# Reading a nanobody interface on an Olsenella protein

The surface covered by this binder lies mainly along one helix of the target, a putative Se/S carrier protein-like domain-containing protein from Olsenella. Along that helix, aromatic and aliphatic side chains alternate with positively charged ones. The binder is a nanobody of 125 residues, and both chains are numbered sequentially, without an antibody numbering scheme. Every structure here, and every gain, loss or tie in binding, is computed rather than measured.

Target sequence: MAAQMRLVATFVSHFAAMRFRGLCQKAGWEVELMPVPRSLSSSCGTCASYVPGTAEELLPAGAKEDELELVARESKDGFEVVWRHEG

Starting nanobody: QVQLVESGGGSVQAGGSLRLSCAASGYTDNTLFYGWFRQAPGKEREGVAALSPTDGTTYYADSVKGRFTVSLDNAKNTVYLQMNSLKPEDTALYYCAAELYIPGGARSGDTISYWGQGTQVTVSA

Here is the predicted structure of the unmutated complex.
Amino acid sequence: MAAQMRLVATFVSHFAAMRFRGLCQKAGWEVELMPVPRSLSSSCGTCASYVPGTAEELLPAGAKEDELELVARESKDGFEVVWRHEG
Amino acid sequence: QVQLVESGGGSVQAGGSLRLSCAASGYTDNTLFYGWFRQAPGKEREGVAALSPTDGTTYYADSVKGRFTVSLDNAKNTVYLQMNSLKPEDTALYYCAAELYIPGGARSGDTISYWGQGTQVTVSA
Repeated sequence: MAAQMRLVATFVSHFAAMRFRGLCQKAGWEVELMPVPRSLSSSCGTCASYVPGTAEELLPAGAKEDELELVARESKDGFEVVWRHEG
Repeated sequence: QVQLVESGGGSVQAGGSLRLSCAASGYTDNTLFYGWFRQAPGKEREGVAALSPTDGTTYYADSVKGRFTVSLDNAKNTVYLQMNSLKPEDTALYYCAAELYIPGGARSGDTISYWGQGTQVTVSA
């Protein structure tokens, strides 16, 4: 069974962050909104720290990719971007 | 579907207070958050505050933080926006919105927004 990883998502707006948080909660995923870490760039100052339900899942059902800027994995050396919106 | 009815708008002098109400009815169980938005003449609509009915988490725009408070009365399905220390720049049409989760018809979820008709707030110098 693959280890669950804590991820950080950044958003185009605070309301996108609120929507994403709600979707995580509906999926039963741990989620918390927090200030964007200085090492990540973001259009808004709020990001989501969350733990997907399985190691293969990146986003909760209903998430809209055009509302996200990136997803990063937290590590001891900082953040590793694992997905970025191409748009 | 959800219906939202705002009330409590009006005119006040700068430094005054108003409390807006938003009565929500219909199928509210899947509400992800309630939001307050505002639009001043000639400007784009902007988000002011949001509240999660699941756990009470709130968000505020920087321009209102410390002055506005959003709250929810679960028993009445009514969202409030307490606006203190009002400034002329707060003059706008204020809207309540509800963002709902739509359980997946096609194996994935989706969301939909419902909006009230708005209530006017006017703050004179």

In the starting model, the binder's Phe33, Phe37 and Ala50 gather around the target's Phe15 and Met18, while its Leu32 and Tyr101 cover target Gly22, Leu23 and Lys26. Binder Glu99 and Asp55 form salt bridges with target Arg19 and Arg21, respectively. Hydrogen bonds run from binder Asn30 to Lys26, from Ser52 and Thr57 to Arg21, from Asp55 to Gln25, and from Tyr59 to His14.

Each step mutates the running best, initially the starting nanobody, and is compared with it.

## 1. G35N + Y59F

Given G35N + Y59F, predicted binding to the target drops. Binder Gly35 in CDR1 has no steady contact with the target, whereas Tyr59 in CDR2 lies against target His14 and hydrogen-bonds to it. Phenylalanine keeps the ring but lacks the hydroxyl, and asparagine adds bulk where there was no side chain. The variant cannot be placed on the target with confidence, and either mutation could be responsible. Neither is kept.

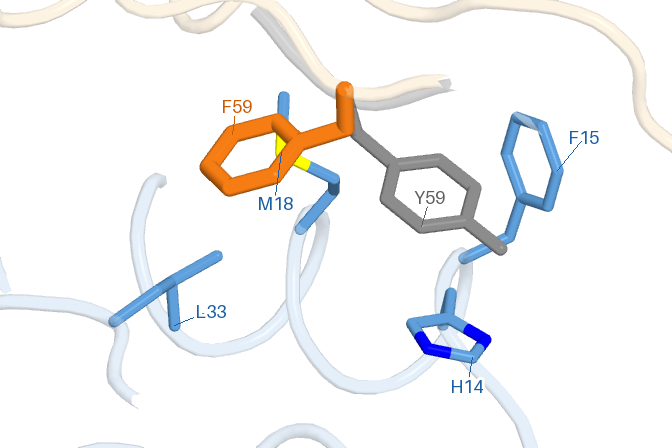
Y59F laid onto the earlier pose near target His14, Phe15 and Met18, with the old side chain gray, the new one orange and target residues blue. Dashes in these pictures mark polar contacts in a single prediction; a bond that most other predictions lack is treated as absent in the text.

## 2. L32N + T111I

The pair L32N + T111I is evaluated for its effect on binding, and the computed call is unfavorable. Binder Leu32 in CDR1 rests on target Gly22 and Lys26, while Thr111 in CDR3 only grazes target Arg19, Leu23 and Lys64. A glycine leaves a shallow spot on a helix that a nonpolar side chain can cover, and asparagine is probably too short and polar for the job. With no reliable pose and isoleucine arriving too, that remains an inference. The starting design stays.

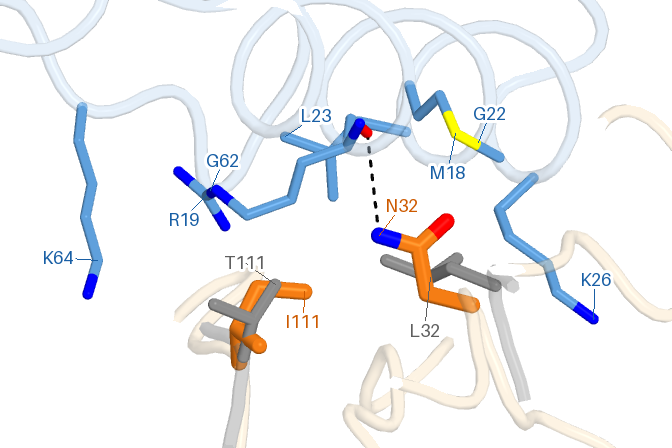
L32N + T111I with target Arg19, Gly22, Leu23, Lys26 and Lys64.

## 3. L32F

Our model suggests that L32F hinders recognition of the target. This mutation keeps binder position 32 hydrophobic, yet the binding mode becomes uncertain. A broad, rigid ring may not fit where branched leucine meets target Gly22 and Lys26, so shape seems to matter as well as hydrophobicity. Leucine is retained.

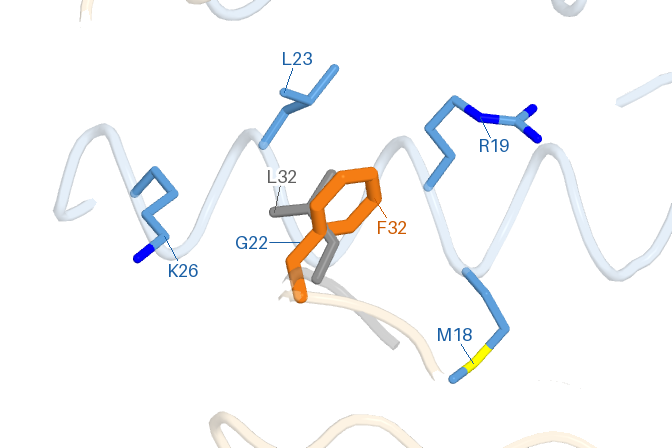
L32F laid onto the earlier pose beside target Gly22, Leu23 and Lys26.

## 4. G104R

With G104R, predicted binding rises. Neither glycine nor arginine at this CDR3 position touches the target steadily, so the visible changes lie elsewhere. Binder Arg107 now lies against target Glu57 and forms a salt bridge with it, and binder Thr111 settles onto target Leu23. Binder Tyr59 loses its hydrogen bond to His14, which therefore appears dispensable.

Replacing a flexible glycine may bias the loop toward a shape that presents its other residues better, though the contacts do not establish this. The variant becomes the running best.

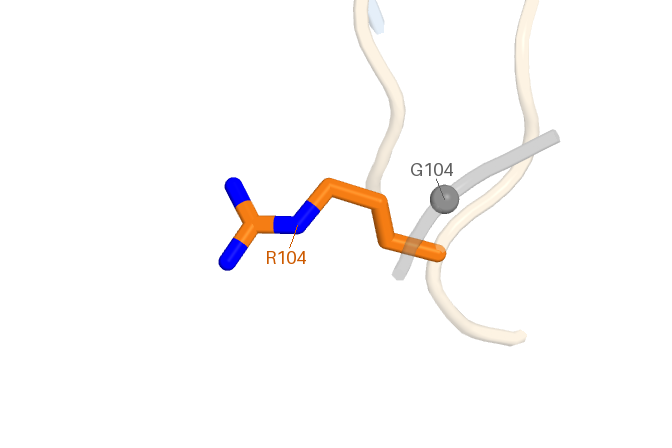
G104R, with no target residue close enough to be drawn.

## 5. D110S

The computed verdict on D110S is unfavorable. Binder position 110 in CDR3 has no steady target contact with either side chain, but Arg107 loses its packing on target Glu57, and Thr111 its packing on target Arg19. The aspartate may help organize the loop, which would make this another indirect effect. Asp110 stays.

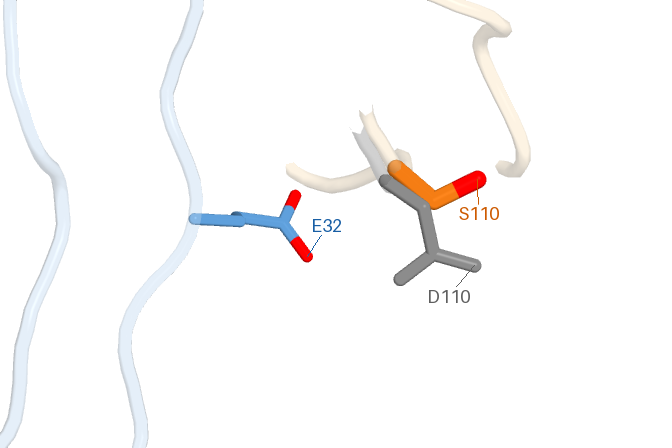
D110S near target Glu32, with the old binder laid onto the new pose.

## 6. L32Q + T111D

Our model suggests that L32Q + T111D severely hinders recognition of the target. In the running best, binder Leu32 covers target Gly22, Leu23 and Lys26, and Thr111 leans on target Arg19 and Leu23. Both mutations bring more polar groups up to Leu23, plausibly spoiling a shared nonpolar patch even though aspartate might attract Arg19. No dependable pose emerges to apportion the loss, and the pair is dropped.

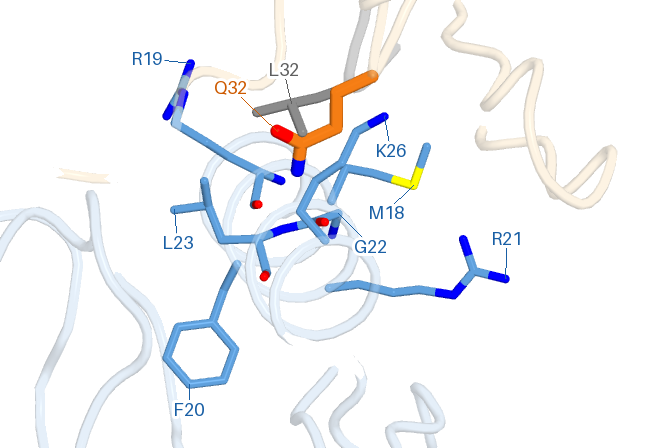
L32Q laid onto the earlier pose beside target Gly22, Leu23 and Lys26.

## 7. F33L + G109E

Given F33L + G109E, modelled binding drops. Binder Phe33 in CDR1 spans target Phe15, Met18 and Arg19, but the smaller leucine reaches only Met18. In CDR3, Gly109 brushes target Ala61 and Gly62, while glutamate finds no steady partner.

Binder Asp110 gains contact with Gly62, but Arg107 loses its hold on target Glu57 and Thr111 leaves Leu23. Both the reduced cover on the helix and the altered CDR3 contacts could contribute. The running best is unchanged.

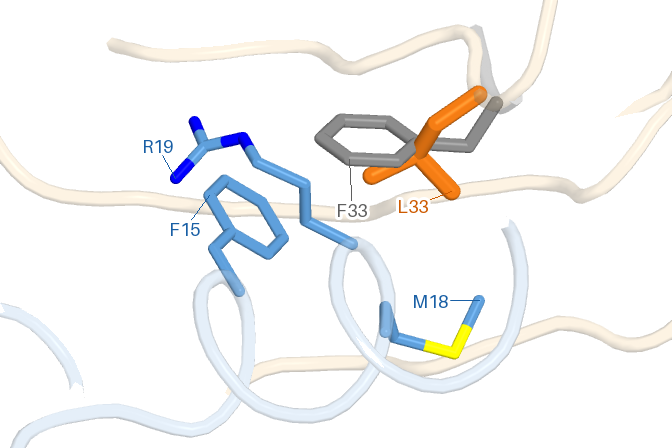
F33L with target Phe15, Met18 and Arg19.

## 8. L32E

For L32E, the predicted effect on binding is strongly unfavorable. A negative charge near target Lys26 might look attractive, but binder Leu32 also covers Gly22 and Leu23, and the glutamate variant has no trustworthy pose. Burying a carboxylate there probably costs more than the lysine repays. Together with the asparagine, phenylalanine and glutamine variants, this points to a need for a medium-sized aliphatic side chain. Leu32 remains.

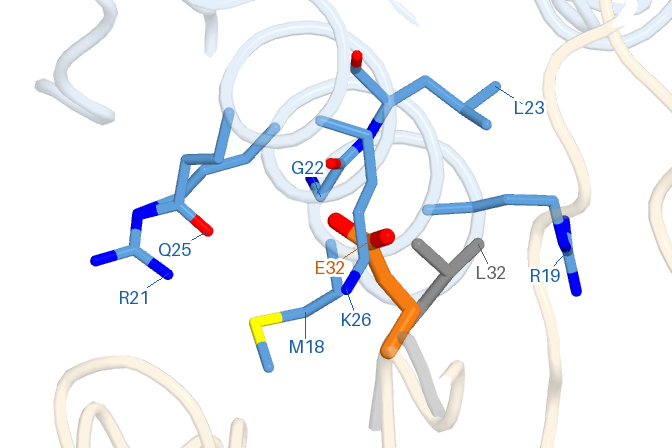
L32E laid onto the earlier pose among target Gly22, Leu23, Gln25 and Lys26.

## 9. S52V + T111P

Our model suggests that S52V + T111P greatly impairs recognition. Binder Ser52 in CDR2 now sits just within reach of target Met18, Arg21 and Gln25, where branched valine may be crowded. Proline at binder position 111 removes a backbone NH and restricts the loop where it meets target Arg19 and Leu23. The model cannot settle on a complex, so these explanations stay tentative, and both mutations are discarded.

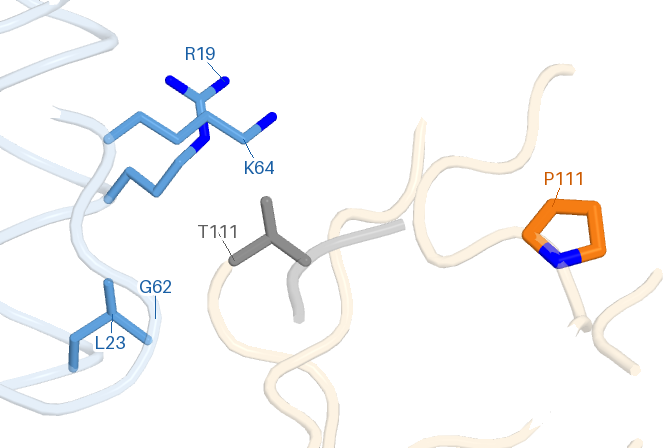
T111P laid onto the earlier pose near target Arg19, Leu23, Gly62 and Lys64.

## 10. E99Y + Y101W

With E99Y + Y101W, predicted binding stays about level. The pose, however, is different. Binder Glu99 in CDR3 packs against target Arg19 and pairs with its charge, whereas Tyr99 lies on Met18. Binder Tyr101 touches target Leu23 and Ala61, whereas Trp101 lands on Met34 and Pro35.

The new aromatic contacts may compensate for the lost salt bridge. Because the binder has moved, the tie does not show that these mutations are tolerated in the original pose. They are not carried forward.

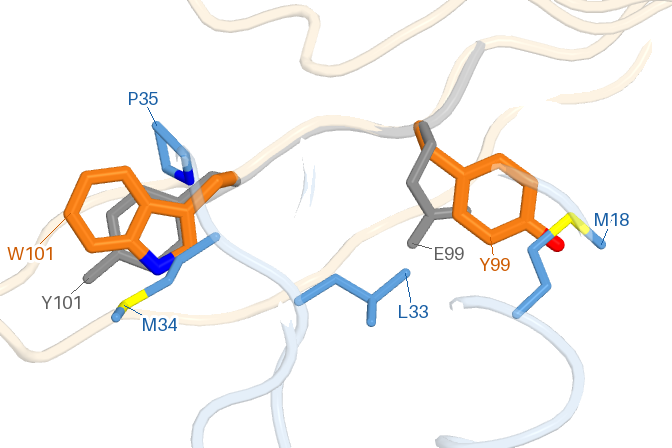
E99Y + Y101W with target Met18, Leu33, Met34 and Pro35, the old binder laid onto the new pose.

## 11. S52A + T57H

The computed call on S52A + T57H is strongly favorable. In CDR2, binder Thr57 touches and hydrogen-bonds to target Arg21. Histidine gives up that bond but spreads its ring across Met18, Arg21 and the target's strand residue Leu33. Ala52, like the serine before it, makes only glancing contact.

Binder Asp55 loses its hydrogen bond to Gln25, and Arg107 its packing on target Glu57. Broader packing by His57 plausibly outweighs these losses, although the small alanine may help and neither mutation is tested alone. Both join the running best.

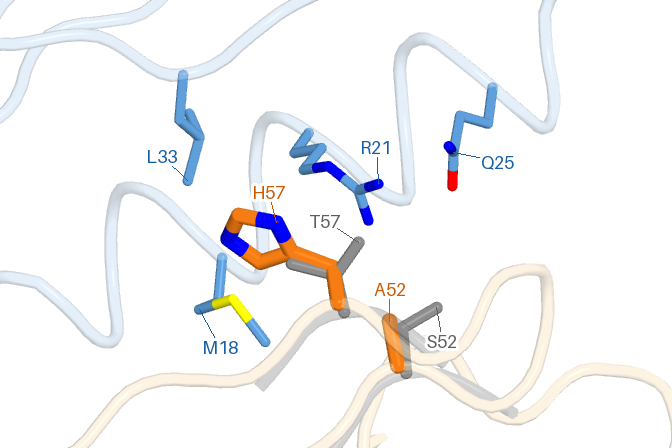
S52A + T57H with target Met18, Arg21, Gln25 and Leu33.

## 12. F33W

Our model suggests that F33W sharply weakens recognition of the target. Tryptophan at binder position 33 still touches target Phe15 and Met18 but no longer packs against Arg19. The larger ring probably cannot lie as phenylalanine does. Since the smaller leucine also lost contacts, this site appears selective for size, and Phe33 is kept.

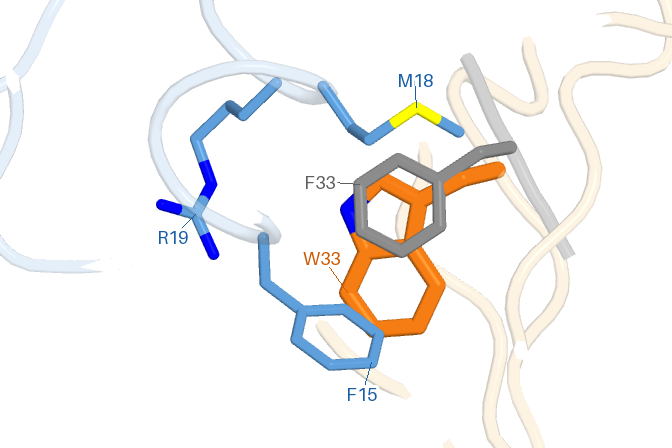
F33W with target Phe15, Met18 and Arg19.

## 13. F33I + T54Y

Given F33I + T54Y, predicted binding falls steeply. Isoleucine removes the binder's ring from target Phe15, Met18 and Arg19, while tyrosine replaces Thr54 in CDR2, which at this stage hydrogen-bonds to target Gln25. The variant's placement is unreliable. The loss agrees with a preference for phenylalanine at position 33, but the bulky tyrosine may contribute. Neither is adopted.

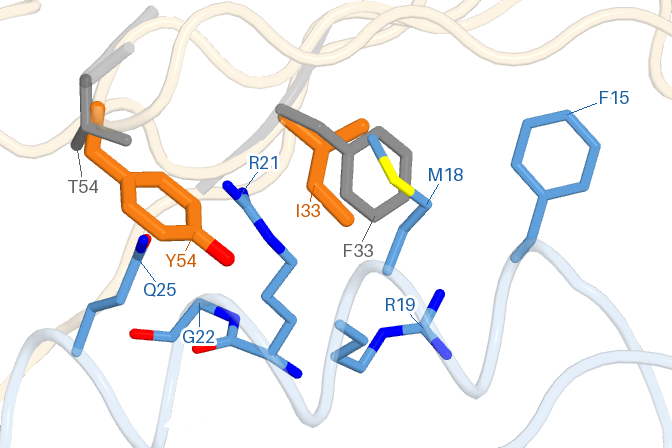
F33I + T54Y laid onto the earlier pose near target Phe15, Met18, Arg19 and Gln25.

## 14. Y59Q + E99Q

The pair Y59Q + E99Q is computed to be strongly unfavorable for binding. Binder Tyr59 rests on target His14 and Phe15, and glutamine offers no ring for that packing. Glutamine at binder position 99 keeps roughly the shape of glutamate but cannot form its salt bridge with target Arg19. Either loss could explain why no convincing pose is found. The running best stands.

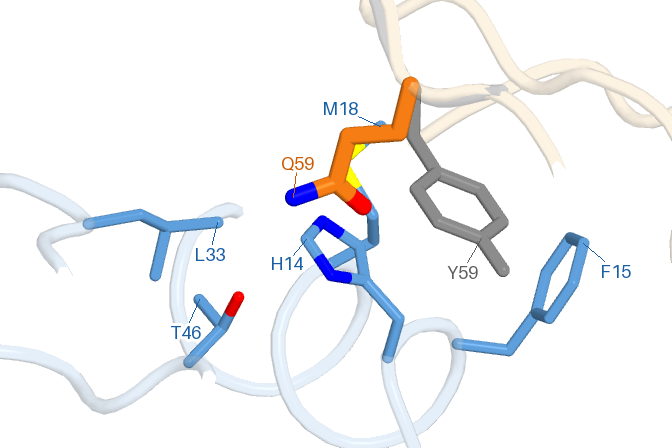
Y59Q laid onto the earlier pose near target His14, Phe15 and Met18.

## 15. T31I + G109A

Our model suggests that T31I + G109A enhances recognition of the target. Binder position 31 in CDR1 has no steady target contact before or after. At binder position 109, alanine turns glycine's light touch on the target loop into packing against Ala61. A methyl group may suit this small nonpolar spot better than the long, charged glutamate tried earlier, though an indirect contribution from Ile31 cannot be excluded. Both mutations are carried forward.

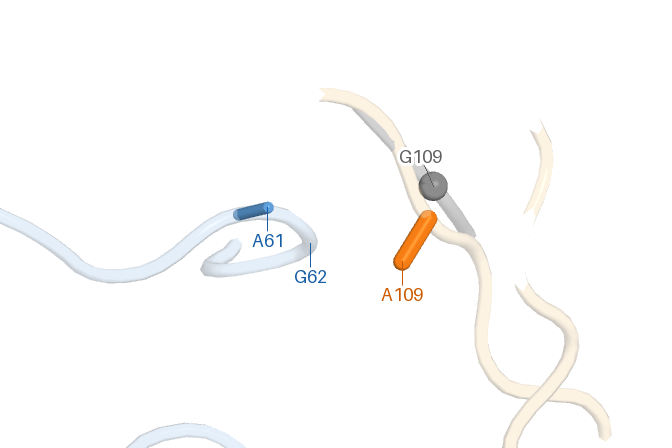
G109A beside target Ala61 and Gly62.

## 16. T111W

With T111W, predicted binding stays about level. Tryptophan keeps the binder's contacts with target Arg19 and Leu23, extends to Lys64 and Glu67, and hydrogen-bonds to the backbone of Gly62. Binder Asp110 also gains a salt bridge with Lys64, while Glu99 loses its packing on Arg19.

The position evidently has room, but the added contacts bring no clear gain, and the contacts alone do not fully explain why. Thr111 stays.

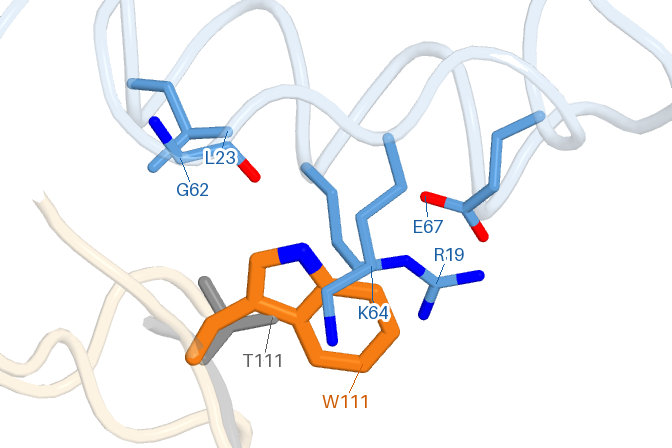
T111W with target Arg19, Leu23, Gly62, Lys64 and Glu67.

## What the target asks of a binder

The best design overall carries T31I + S52A + T57H + G104R + G109A. Its modelled interface is confident, and it is predicted to bind far better than the starting nanobody.

Final nanobody: QVQLVESGGGSVQAGGSLRLSCAASGYTDNILFYGWFRQAPGKEREGVAALAPTDGHTYYADSVKGRFTVSLDNAKNTVYLQMNSLKPEDTALYYCAAELYIPRGARSADTISYWGQGTQVTVSA

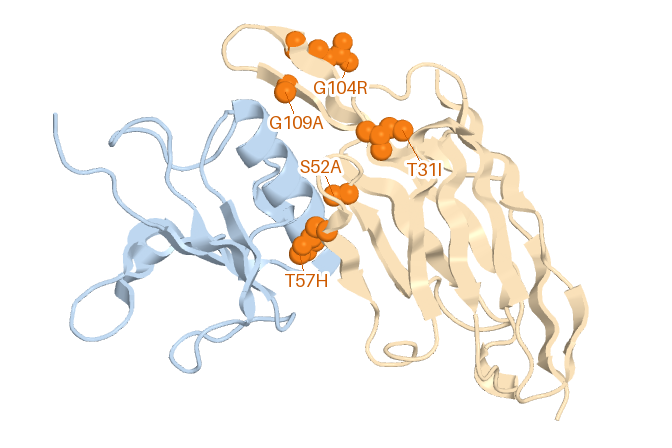
The whole final complex, with the target pale blue, the binder pale orange and side chains that differ from the start as orange spheres.

The predictions favor closely fitted cover of the target helix. Binder position 33 is best served by phenylalanine across target Phe15, Met18 and Arg19, and position 32 by leucine over Gly22, Leu23 and Lys26. Binder Phe37, Ala50 and Tyr59 complete the packing around Phe15, and Tyr101 adds cover on Leu23 and Lys26. Histidine at binder position 57, together with a small alanine at 52, is favored where target Met18, Arg21 and Leu33 meet.

The favored design also keeps complementary polar partners: binder Glu99 for target Arg19, Asp55 for Arg21, Asn30 for Lys26, and Arg107 for target Glu57. In CDR3, the predictions favor Arg104 and Asp110, probably through loop shape. Alanine at 109, introduced with Ile31, fits against target Ala61, and threonine suffices at 111.

The changes to avoid, according to the predictions, are polar, charged or aromatic replacements at binder position 32, larger or smaller side chains at 33, and removing the Tyr59 ring and the Glu99 charge together. Isoleucine, aspartate and proline at 111 also warrant caution, though each appears only alongside another mutation.